Scientist: The target is the ATP-binding protein of a Vibrio iron-siderophore uptake ABC transporter, or possibly one domain of it: MVLAQQTPIVLLDEPTTYLDLAHQIDLLELLRTLNREQGHTIVAVLHDLNQACRYADHLIAFADGEIVAQGKPNTLISSDLVKQVFGLDSVIIEDPVSHTPMIVPRGNY

The starting design is a 94-residue minibinder: SPPLTEEEYEELLKGWIIVAVPSGPMTAEQLAKGLIKQIKKEGPAALFLPTLAGLALMKSQGGKKEAEKVIEIIEKNIDDPAFIRMAKRFVKNQ

Predicted starting complex, target first:
Amino acid sequence: MVLAQQTPIVLLDEPTTYLDLAHQIDLLELLRTLNREQGHTIVAVLHDLNQACRYADHLIAFADGEIVAQGKPNTLISSDLVKQVFGLDSVIIEDPVSHTPMIVPRGNY
Amino acid sequence: SPPLTEEEYEELLKGWIIVAVPSGPMTAEQLAKGLIKQIKKEGPAALFLPTLAGLALMKSQGGKKEAEKVIEIIEKNIDDPAFIRMAKRFVKNQ
């Protein structure tokens, strides 16, 4: 039997912008639960790279209308890519909770 | 290869959390041009999820009307009615 996949449940344009950190994580965890337990596709716009890395199955970065990078966070994210796309010098470490990339900005260090 | 059906496009949606990360503002024309270029190079199936991500980003930046403008431009340049109907449905339901 072929089961029809549900349409994307939620388009979230900056869903975390007006929330404190705890509520941001609660919302993102709820969305992951909906995806993992109900199989719905989530399409979200996120500005926090570390949240994007933790929650995305597929990241897509756009600049000037072009797809400048896309892929799974674990294969996509490197310090070179973050510098190329976002102009940010960084060190990439493993998020100890989710085992996804964590971008640590260097600033002047 | 033959165009996908709506059912086949729906199957591409299964089980993904897709995140669009902006690295600057863009116009509907810029996004549509970039997507059309990649669709012609790699095929509409490969670009379906990136197109939905781009539409989400365009809606975030310029509202539903700007996202619809992207679809209109793609529709004039890409002959894949199922792709277009699925993209329109996505924007409409948001």

How does it sit?

Colleague: The binder's strand from Trp16 to Pro22 lies between two target strands, making backbone hydrogen bonds with target Ile42, Ala44 and Leu46 on one side and His58, Ile60 and Phe62 on the other. Its second and third helices rest against that sheet, both touching target Phe62. Nothing here is measured in a lab; the structures and the effect of each change are computed predictions.

Scientist: Binder Ile18 pairs through its backbone with target Ile42 and Ala44. Does Ile18 to Lys do anything to binding at all?

Colleague: Yes, it's predicted to weaken it greatly. Lysine keeps the pairing and touches target His58, but it probably puts a charge among nonpolar side chains, where the branched, strand-favoring isoleucine fits better.

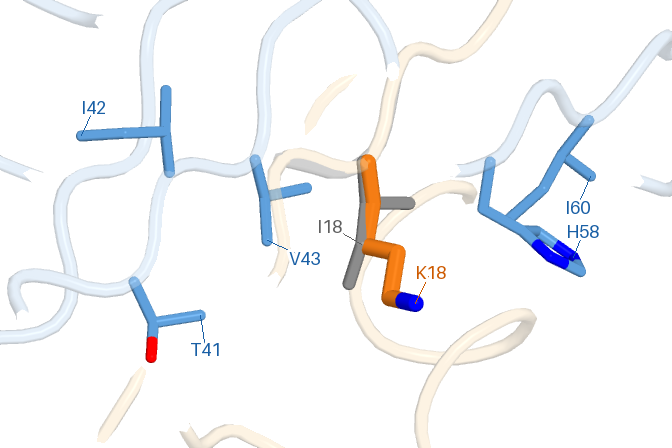
Ile18 to Lys, with the old side chain in gray, the new one in orange, and target residues including Ile42, His58 and Ile60 in blue. Throughout, dashed lines are the polar contacts of just the one model drawn; a bond that most other predictions lack is treated as absent in the text.

Scientist: Binder Lys14, in the loop before the strand, only grazes target Thr41. Will Lys14 to Leu let the binder engage the target more strongly?

Colleague: Yes, more strongly by prediction, so this candidate becomes the parent sequence. Leucine is just as marginal at target Thr41. Binder Ser23 and Ser60 gain hydrogen bonds to the target's Val85 backbone and Asp13, respectively, but other contacts are lost, and nothing local explains the gain.

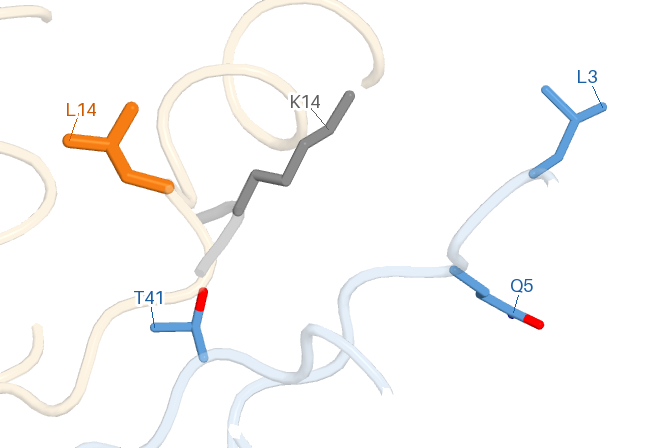
Lys14 to Leu, with target Leu3, Gln5 and Thr41.

Scientist: Binder Pro22 ends the strand against target His47. What's Pro22 to Ile likely to do to binding?

Colleague: Likely diminish it, the prediction says. Isoleucine loses that contact and only brushes target Phe62 and Phe86, and the binder shifts. Proline's rigid ring may help set the path out of the sheet.

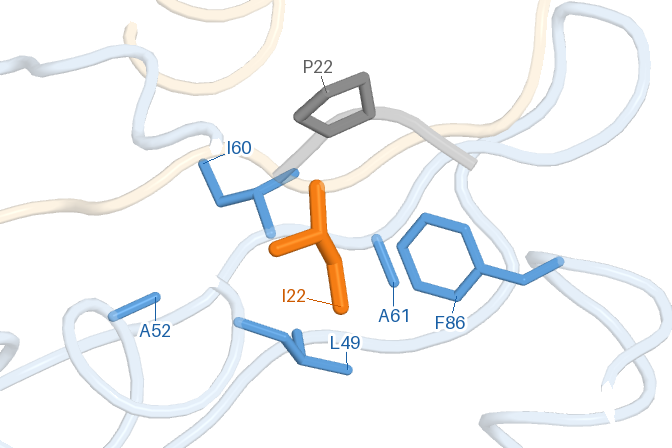
Pro22 to Ile, with the old binder laid onto the new pose, and target Leu49, Ala61 and Phe86.

Scientist: Binder Leu31, in the second helix, rests on target Phe62. Would the Leu31 to Lys variant bind weaker than the parent sequence, or stronger?

Colleague: Much weaker is the prediction. The binder docks differently, with the lysine against target Ile9. A charged side chain is presumably a poor substitute for leucine's nonpolar cover of that ring.

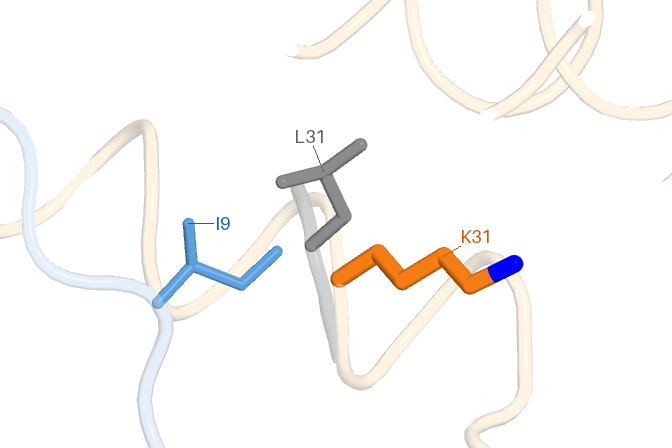
Leu31 to Lys, with the old binder laid onto the new pose, and target Ile9.

Scientist: Binder Pro50, in the third helix, touches target Ile60 and Ile67. Does Pro50 to Gln do anything to binding?

Colleague: Yes, it strengthens predicted binding, and Gln50 joins Leu14 in the parent sequence. Glutamine keeps both contacts and adds a hydrogen bond to target Gln70. Its slender, flexible side chain seems able to reach that polar partner without crowding the interface.

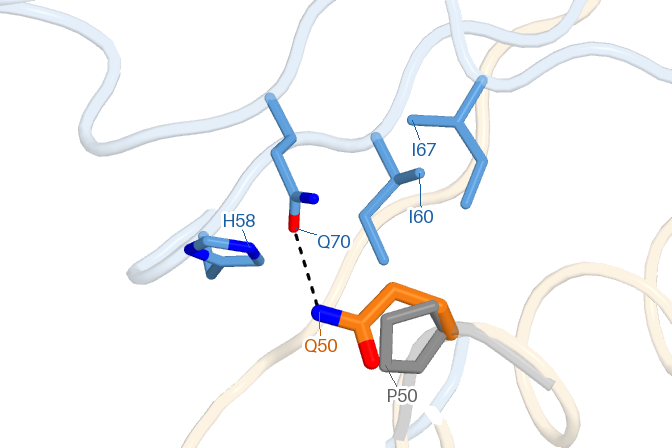
Pro50 to Gln, with target His58, Ile60, Ile67 and Gln70.

Scientist: Further along that helix, binder Leu57 lies against target Val45 and Phe62. Will Leu57 to Phe let the binder engage more strongly?

Colleague: No, it's expected to engage far less strongly. Phenylalanine keeps target Val45 but loses Phe62, and binder Ser23 swaps its hydrogen bond to target Val85 for one to the Phe62 backbone. Both side chains are hydrophobic, so size or shape is the likely problem.

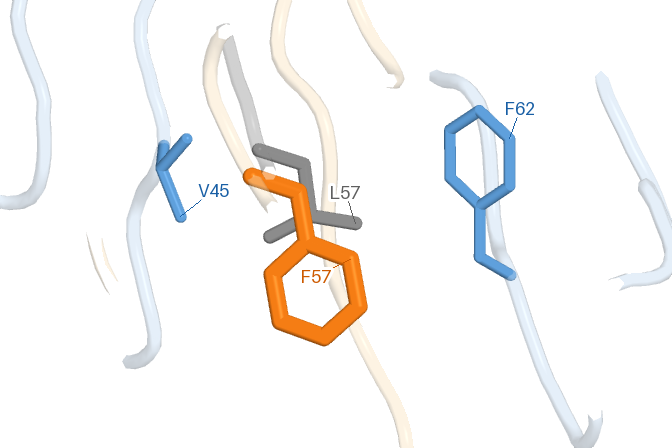
Leu57 to Phe, with target Val45 and Phe62.

Scientist: Binder Gly54, in the same helix, scarcely reaches target Phe62. What's Gly54 to Ile likely to do?

Colleague: Likely diminish binding sharply, by prediction. Isoleucine makes only glancing contact with target Phe62 and Ile67, while binder Gly15 and Trp16 lose backbone hydrogen bonds to the target. The added bulk may alter how the helix sits and so disturb the start of the strand.

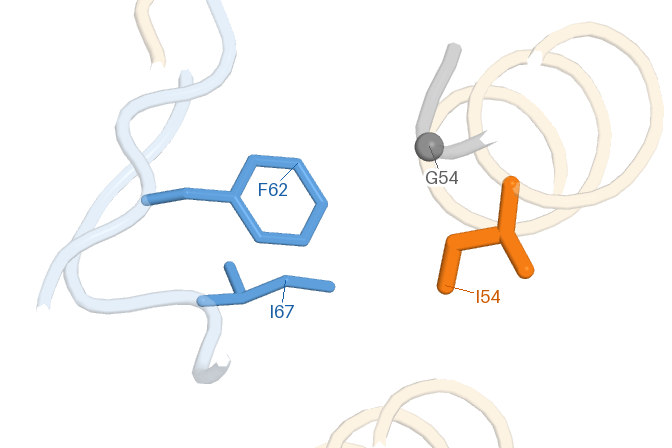
Gly54 to Ile, with target Phe62 and Ile67.

Scientist: Binder Leu52, also in that helix, only skims target Val43. Would the Leu52 to Ala variant bind weaker or stronger?

Colleague: Weaker, as modelled. Alanine skims the same residue, and contacts elsewhere reshuffle. Leucine might support the binder's own fold, but the interface offers no clear explanation.

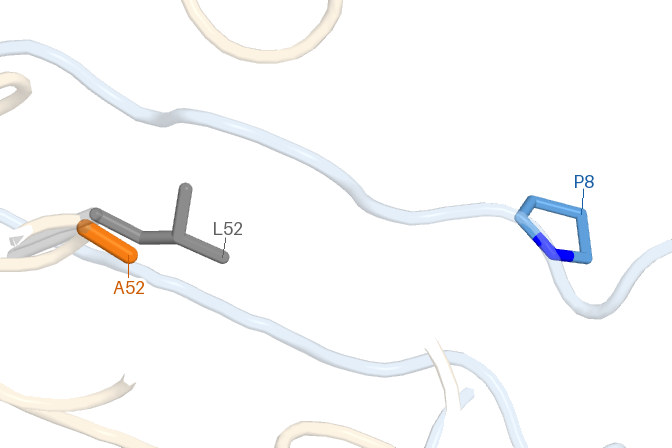
Leu52 to Ala, with target Pro8.

Scientist: Binder Trp16 starts the strand, pairing with target Ile42 and leaning on target Asp57 and His58. Does Trp16 to Pro affect binding at all?

Colleague: Yes, it's predicted to weaken it. Proline keeps the backbone bond and touches target Thr41, but no longer reaches target Asp57 or His58. Tryptophan's broad ring probably helps by spanning across to that side.

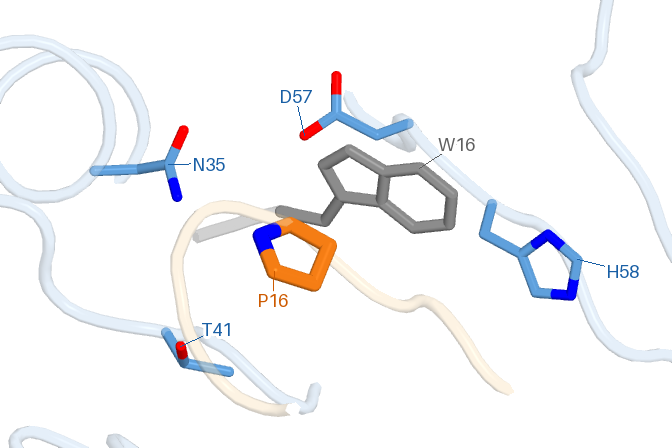
Trp16 to Pro, with target Asn35, Thr41, Asp57 and His58.

Scientist: Binder Gly34, in the second helix, has only faint contact with target Gly65 and Glu66. Will Gly34 to Phe let the binder engage more strongly?

Colleague: No, about as strongly in the prediction, so the parent sequence keeps glycine. The ring settles against target Glu66 and Ile67, while binder Met26 comes off target Phe62. The gains and losses may simply cancel.

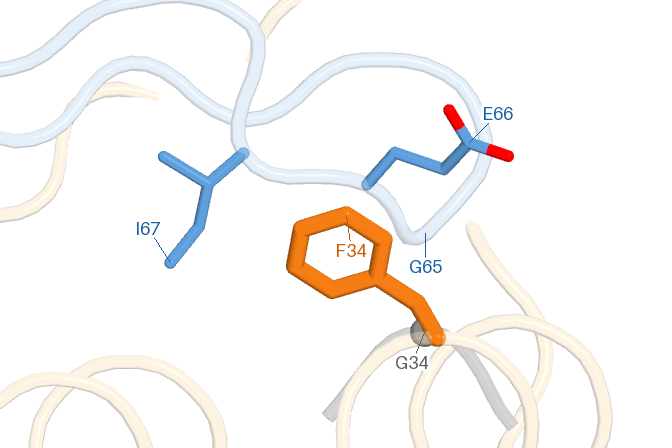
Gly34 to Phe, with target Gly65, Glu66 and Ile67.

Scientist: In the parent sequence, binder Ala53 of the third helix sits on target Phe62. What's Ala53 to Met likely to do?

Colleague: Likely diminish binding, and the predicted loss is large. Methionine touches target Val43 and Ile60 instead, and binder Ile18 loses its contact with that same Ile60. Space between helix and sheet looks tight, so a longer side chain may displace its neighbors.

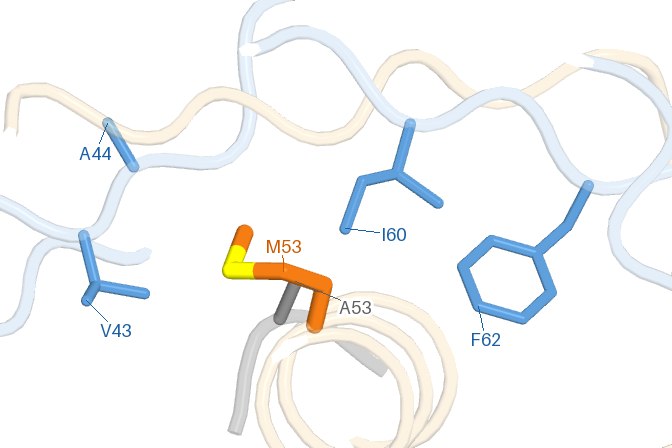
Ala53 to Met, with target Val43, Ile60 and Phe62.

Scientist: On the strand, binder Ile17 nestles among target Arg32, Asn35, Ile42 and Ala56, its backbone bonded to target Asp57 and His58. Would the Ile17 to Met variant bind weaker or stronger?

Colleague: The expectation is weaker. Methionine keeps most of that, trading target Ala56 for the target's Leu31. Isoleucine branches next to the backbone, which favors a strand and may fill this pocket better than a flexible chain.

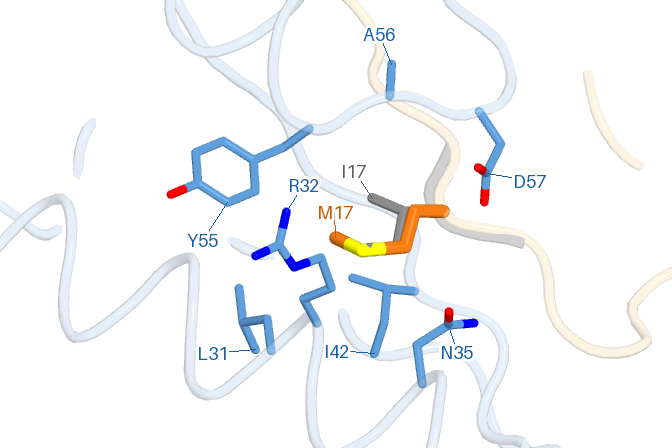
Ile17 to Met, with target Leu31, Arg32, Asn35, Ile42 and Ala56.

Scientist: Just before the strand, the backbone of binder Gly15 hydrogen-bonds to target Asn35 and Thr41. Does Gly15 to Ser do anything to binding?

Colleague: Yes, it weakens computed binding. Serine keeps the bond to target Asn35 but loses the one to Thr41. Glycine's backbone freedom and lack of a side chain may be what let the loop make both.

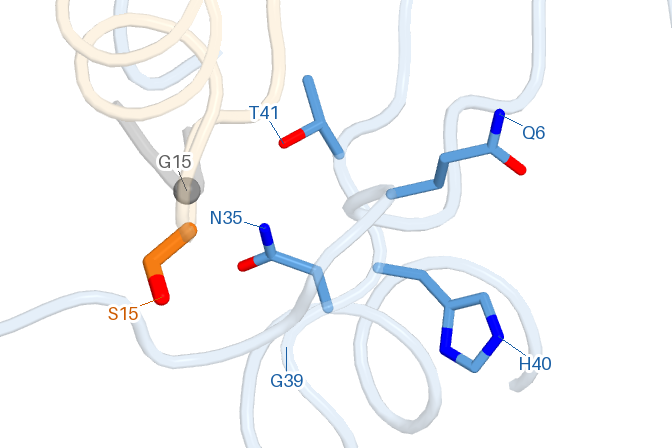
Gly15 to Ser, with target Asn35, Gly39, His40 and Thr41.

Scientist: Next door, binder Leu14 hardly meets target Thr41. Will Leu14 to Glu let the binder engage more strongly?

Colleague: No, predicted binding is about equal, and leucine stays. Glutamate makes just as little contact. Since a nonpolar and an acidic residue fare alike, the earlier gain may come from removing lysine, though the contacts don't show why.

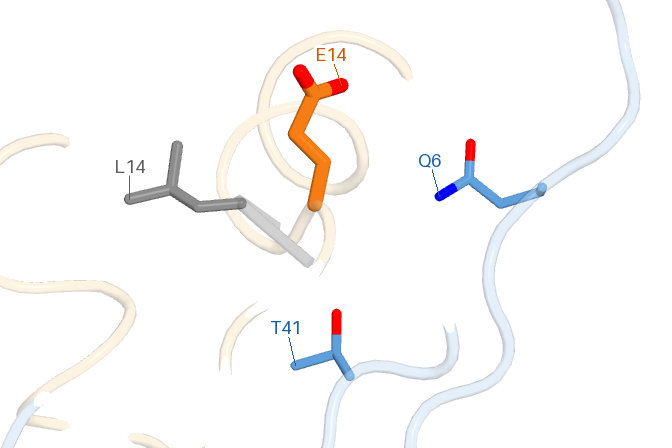
Leu14 to Glu, with target Gln6 and Thr41.

Scientist: Back at binder Gly15, with its bonds to target Asn35 and Thr41, what's Gly15 to Leu likely to do?

Colleague: Likely diminish binding a great deal, going by the prediction. Leucine touches target Gly39 but, like serine, gives up the bond to target Thr41, and binder Ser23 and Met26 lose contacts further away. That fits a loop that needs glycine and suffers more from a bigger side chain.

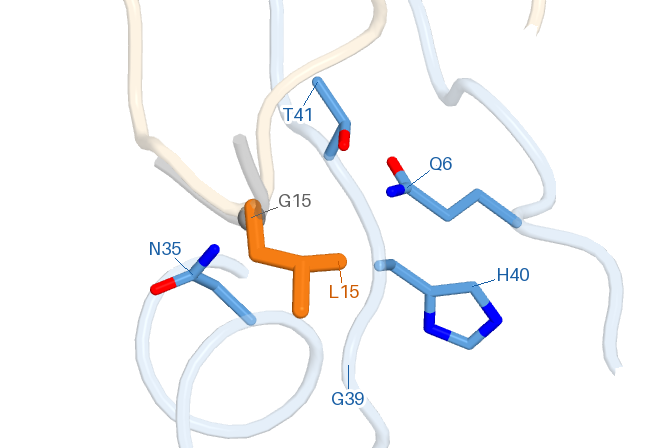
Gly15 to Leu, with target Asn35, Gly39, His40 and Thr41.

Scientist: In the parent sequence, binder Ile18 touches target Ile60 besides making its strand bonds. Would the Ile18 to Leu variant bind weaker or stronger?

Colleague: Weaker, the prediction suggests. Leucine keeps those contacts and adds target Val43 and His58, but binder Ala53 comes off target Phe62 and binder Gly15 loses its bond to target Thr41. Taken with lysine, this suggests the position needs isoleucine's shape as well as its nonpolar character.

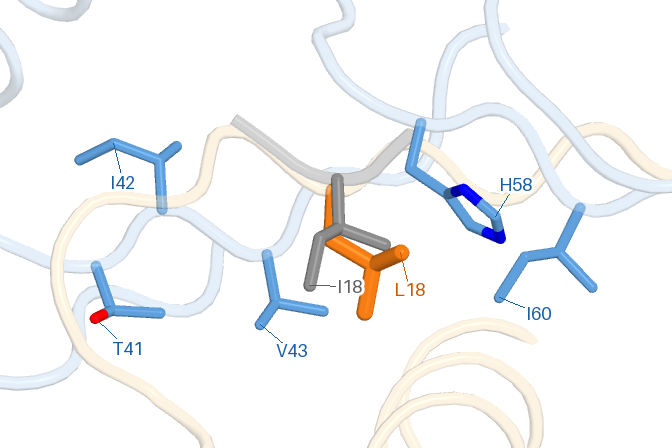
Ile18 to Leu, with target Ile42, Val43, His58 and Ile60.

Scientist: Binder Gln30, in the second helix, lies against target Asp64. Does Gln30 to Ile do anything to binding?

Colleague: Yes, it's expected to weaken it severely. Isoleucine touches target Gly65 instead, the binder shifts, and binder Met26 also loses target Asp64. A polar side chain probably suits this acidic loop better, and glutamine is also more comfortable in a helix.

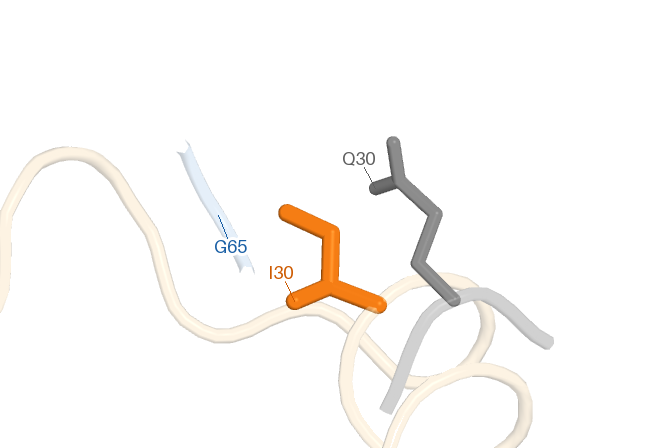
Gln30 to Ile, with the old binder laid onto the new pose, and target Gly65.

Scientist: Binder Gln50 rests on target Ile60 and Ile67 and hydrogen-bonds to target Gln70. Will Gln50 to Tyr let the binder engage more strongly?

Colleague: No, less strongly as modelled. Tyrosine keeps all that and adds a hydrogen bond to target His58, yet binder Val21 and Ser23 lose their backbone pairing with target Phe62. Making room for the ring may loosen the far end of the strand.

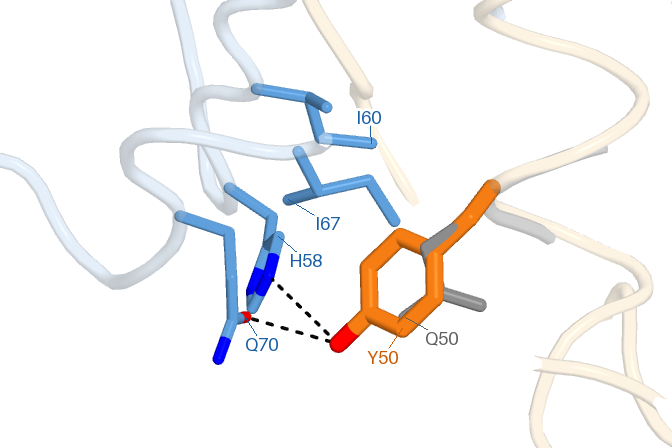
Gln50 to Tyr, with target His58, Ile60, Ile67 and Gln70.

Scientist: Returning to binder Ala53, against target Phe62, what's Ala53 to Arg likely to do?

Colleague: Likely diminish binding greatly, according to the prediction. No reliable docked arrangement emerges, so there are no new contacts to read. As with methionine, the side chain is probably too long, and it would also bring a charge to a nonpolar patch.

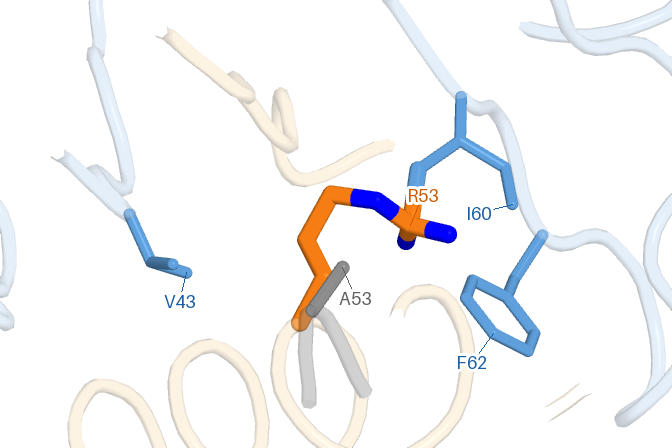
Ala53 to Arg, with target Val43, Ile60 and Phe62.

Scientist: Which design comes out best overall?

Colleague: The one carrying Lys14 to Leu and Pro50 to Gln. It's predicted to bind far better than the starting design, with a confidently modelled interface. Its sequence is: SPPLTEEEYEELLLGWIIVAVPSGPMTAEQLAKGLIKQIKKEGPAALFLQTLAGLALMKSQGGKKEAEKVIEIIEKNIDDPAFIRMAKRFVKNQ

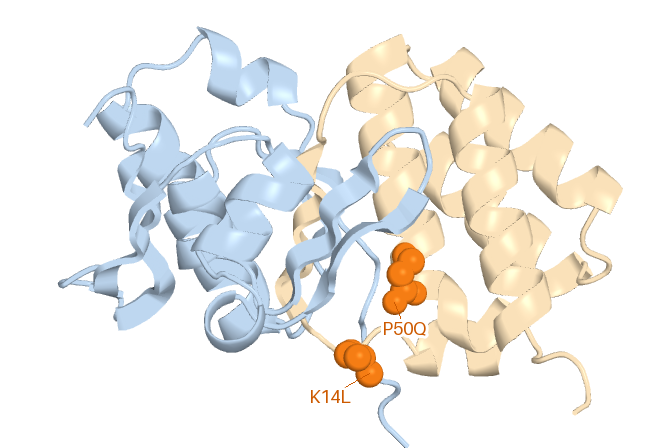
The whole final complex, with the target in pale blue, the binder in pale orange, and the changed side chains, Leu14 and Gln50, as orange spheres.

Scientist: So what does this target want from a binder?

Colleague: The predictions favor a strand that completes the target's sheet, hydrogen-bonded along both edges. On the binder, that means flexible Gly15 at the entrance, broad Trp16, branched nonpolar Ile17 and Ile18, and Pro22 at the exit. Binder Val19, Ala20, Val21 and Ser23 also carry the pairing, though no candidate varies them.

Over the sheet, they favor a close nonpolar fit around target Phe62, with leucines at binder positions 31 and 57 and very small residues at 53 and 54. At the rim they favor glutamines, binder Gln30 beside target Asp64 and binder Gln50 reaching target Gln70. Binder position 14 does better with leucine or glutamate than lysine, and 52 with leucine than alanine, for unclear reasons, while 34 tolerates a ring without benefit.

They disfavor positive charge at binder positions 18, 31 and 53, and extra bulk between helix and sheet. They also disfavor new side-chain contacts that come at the expense of backbone hydrogen bonds, as with Leu18 and Tyr50 on the binder.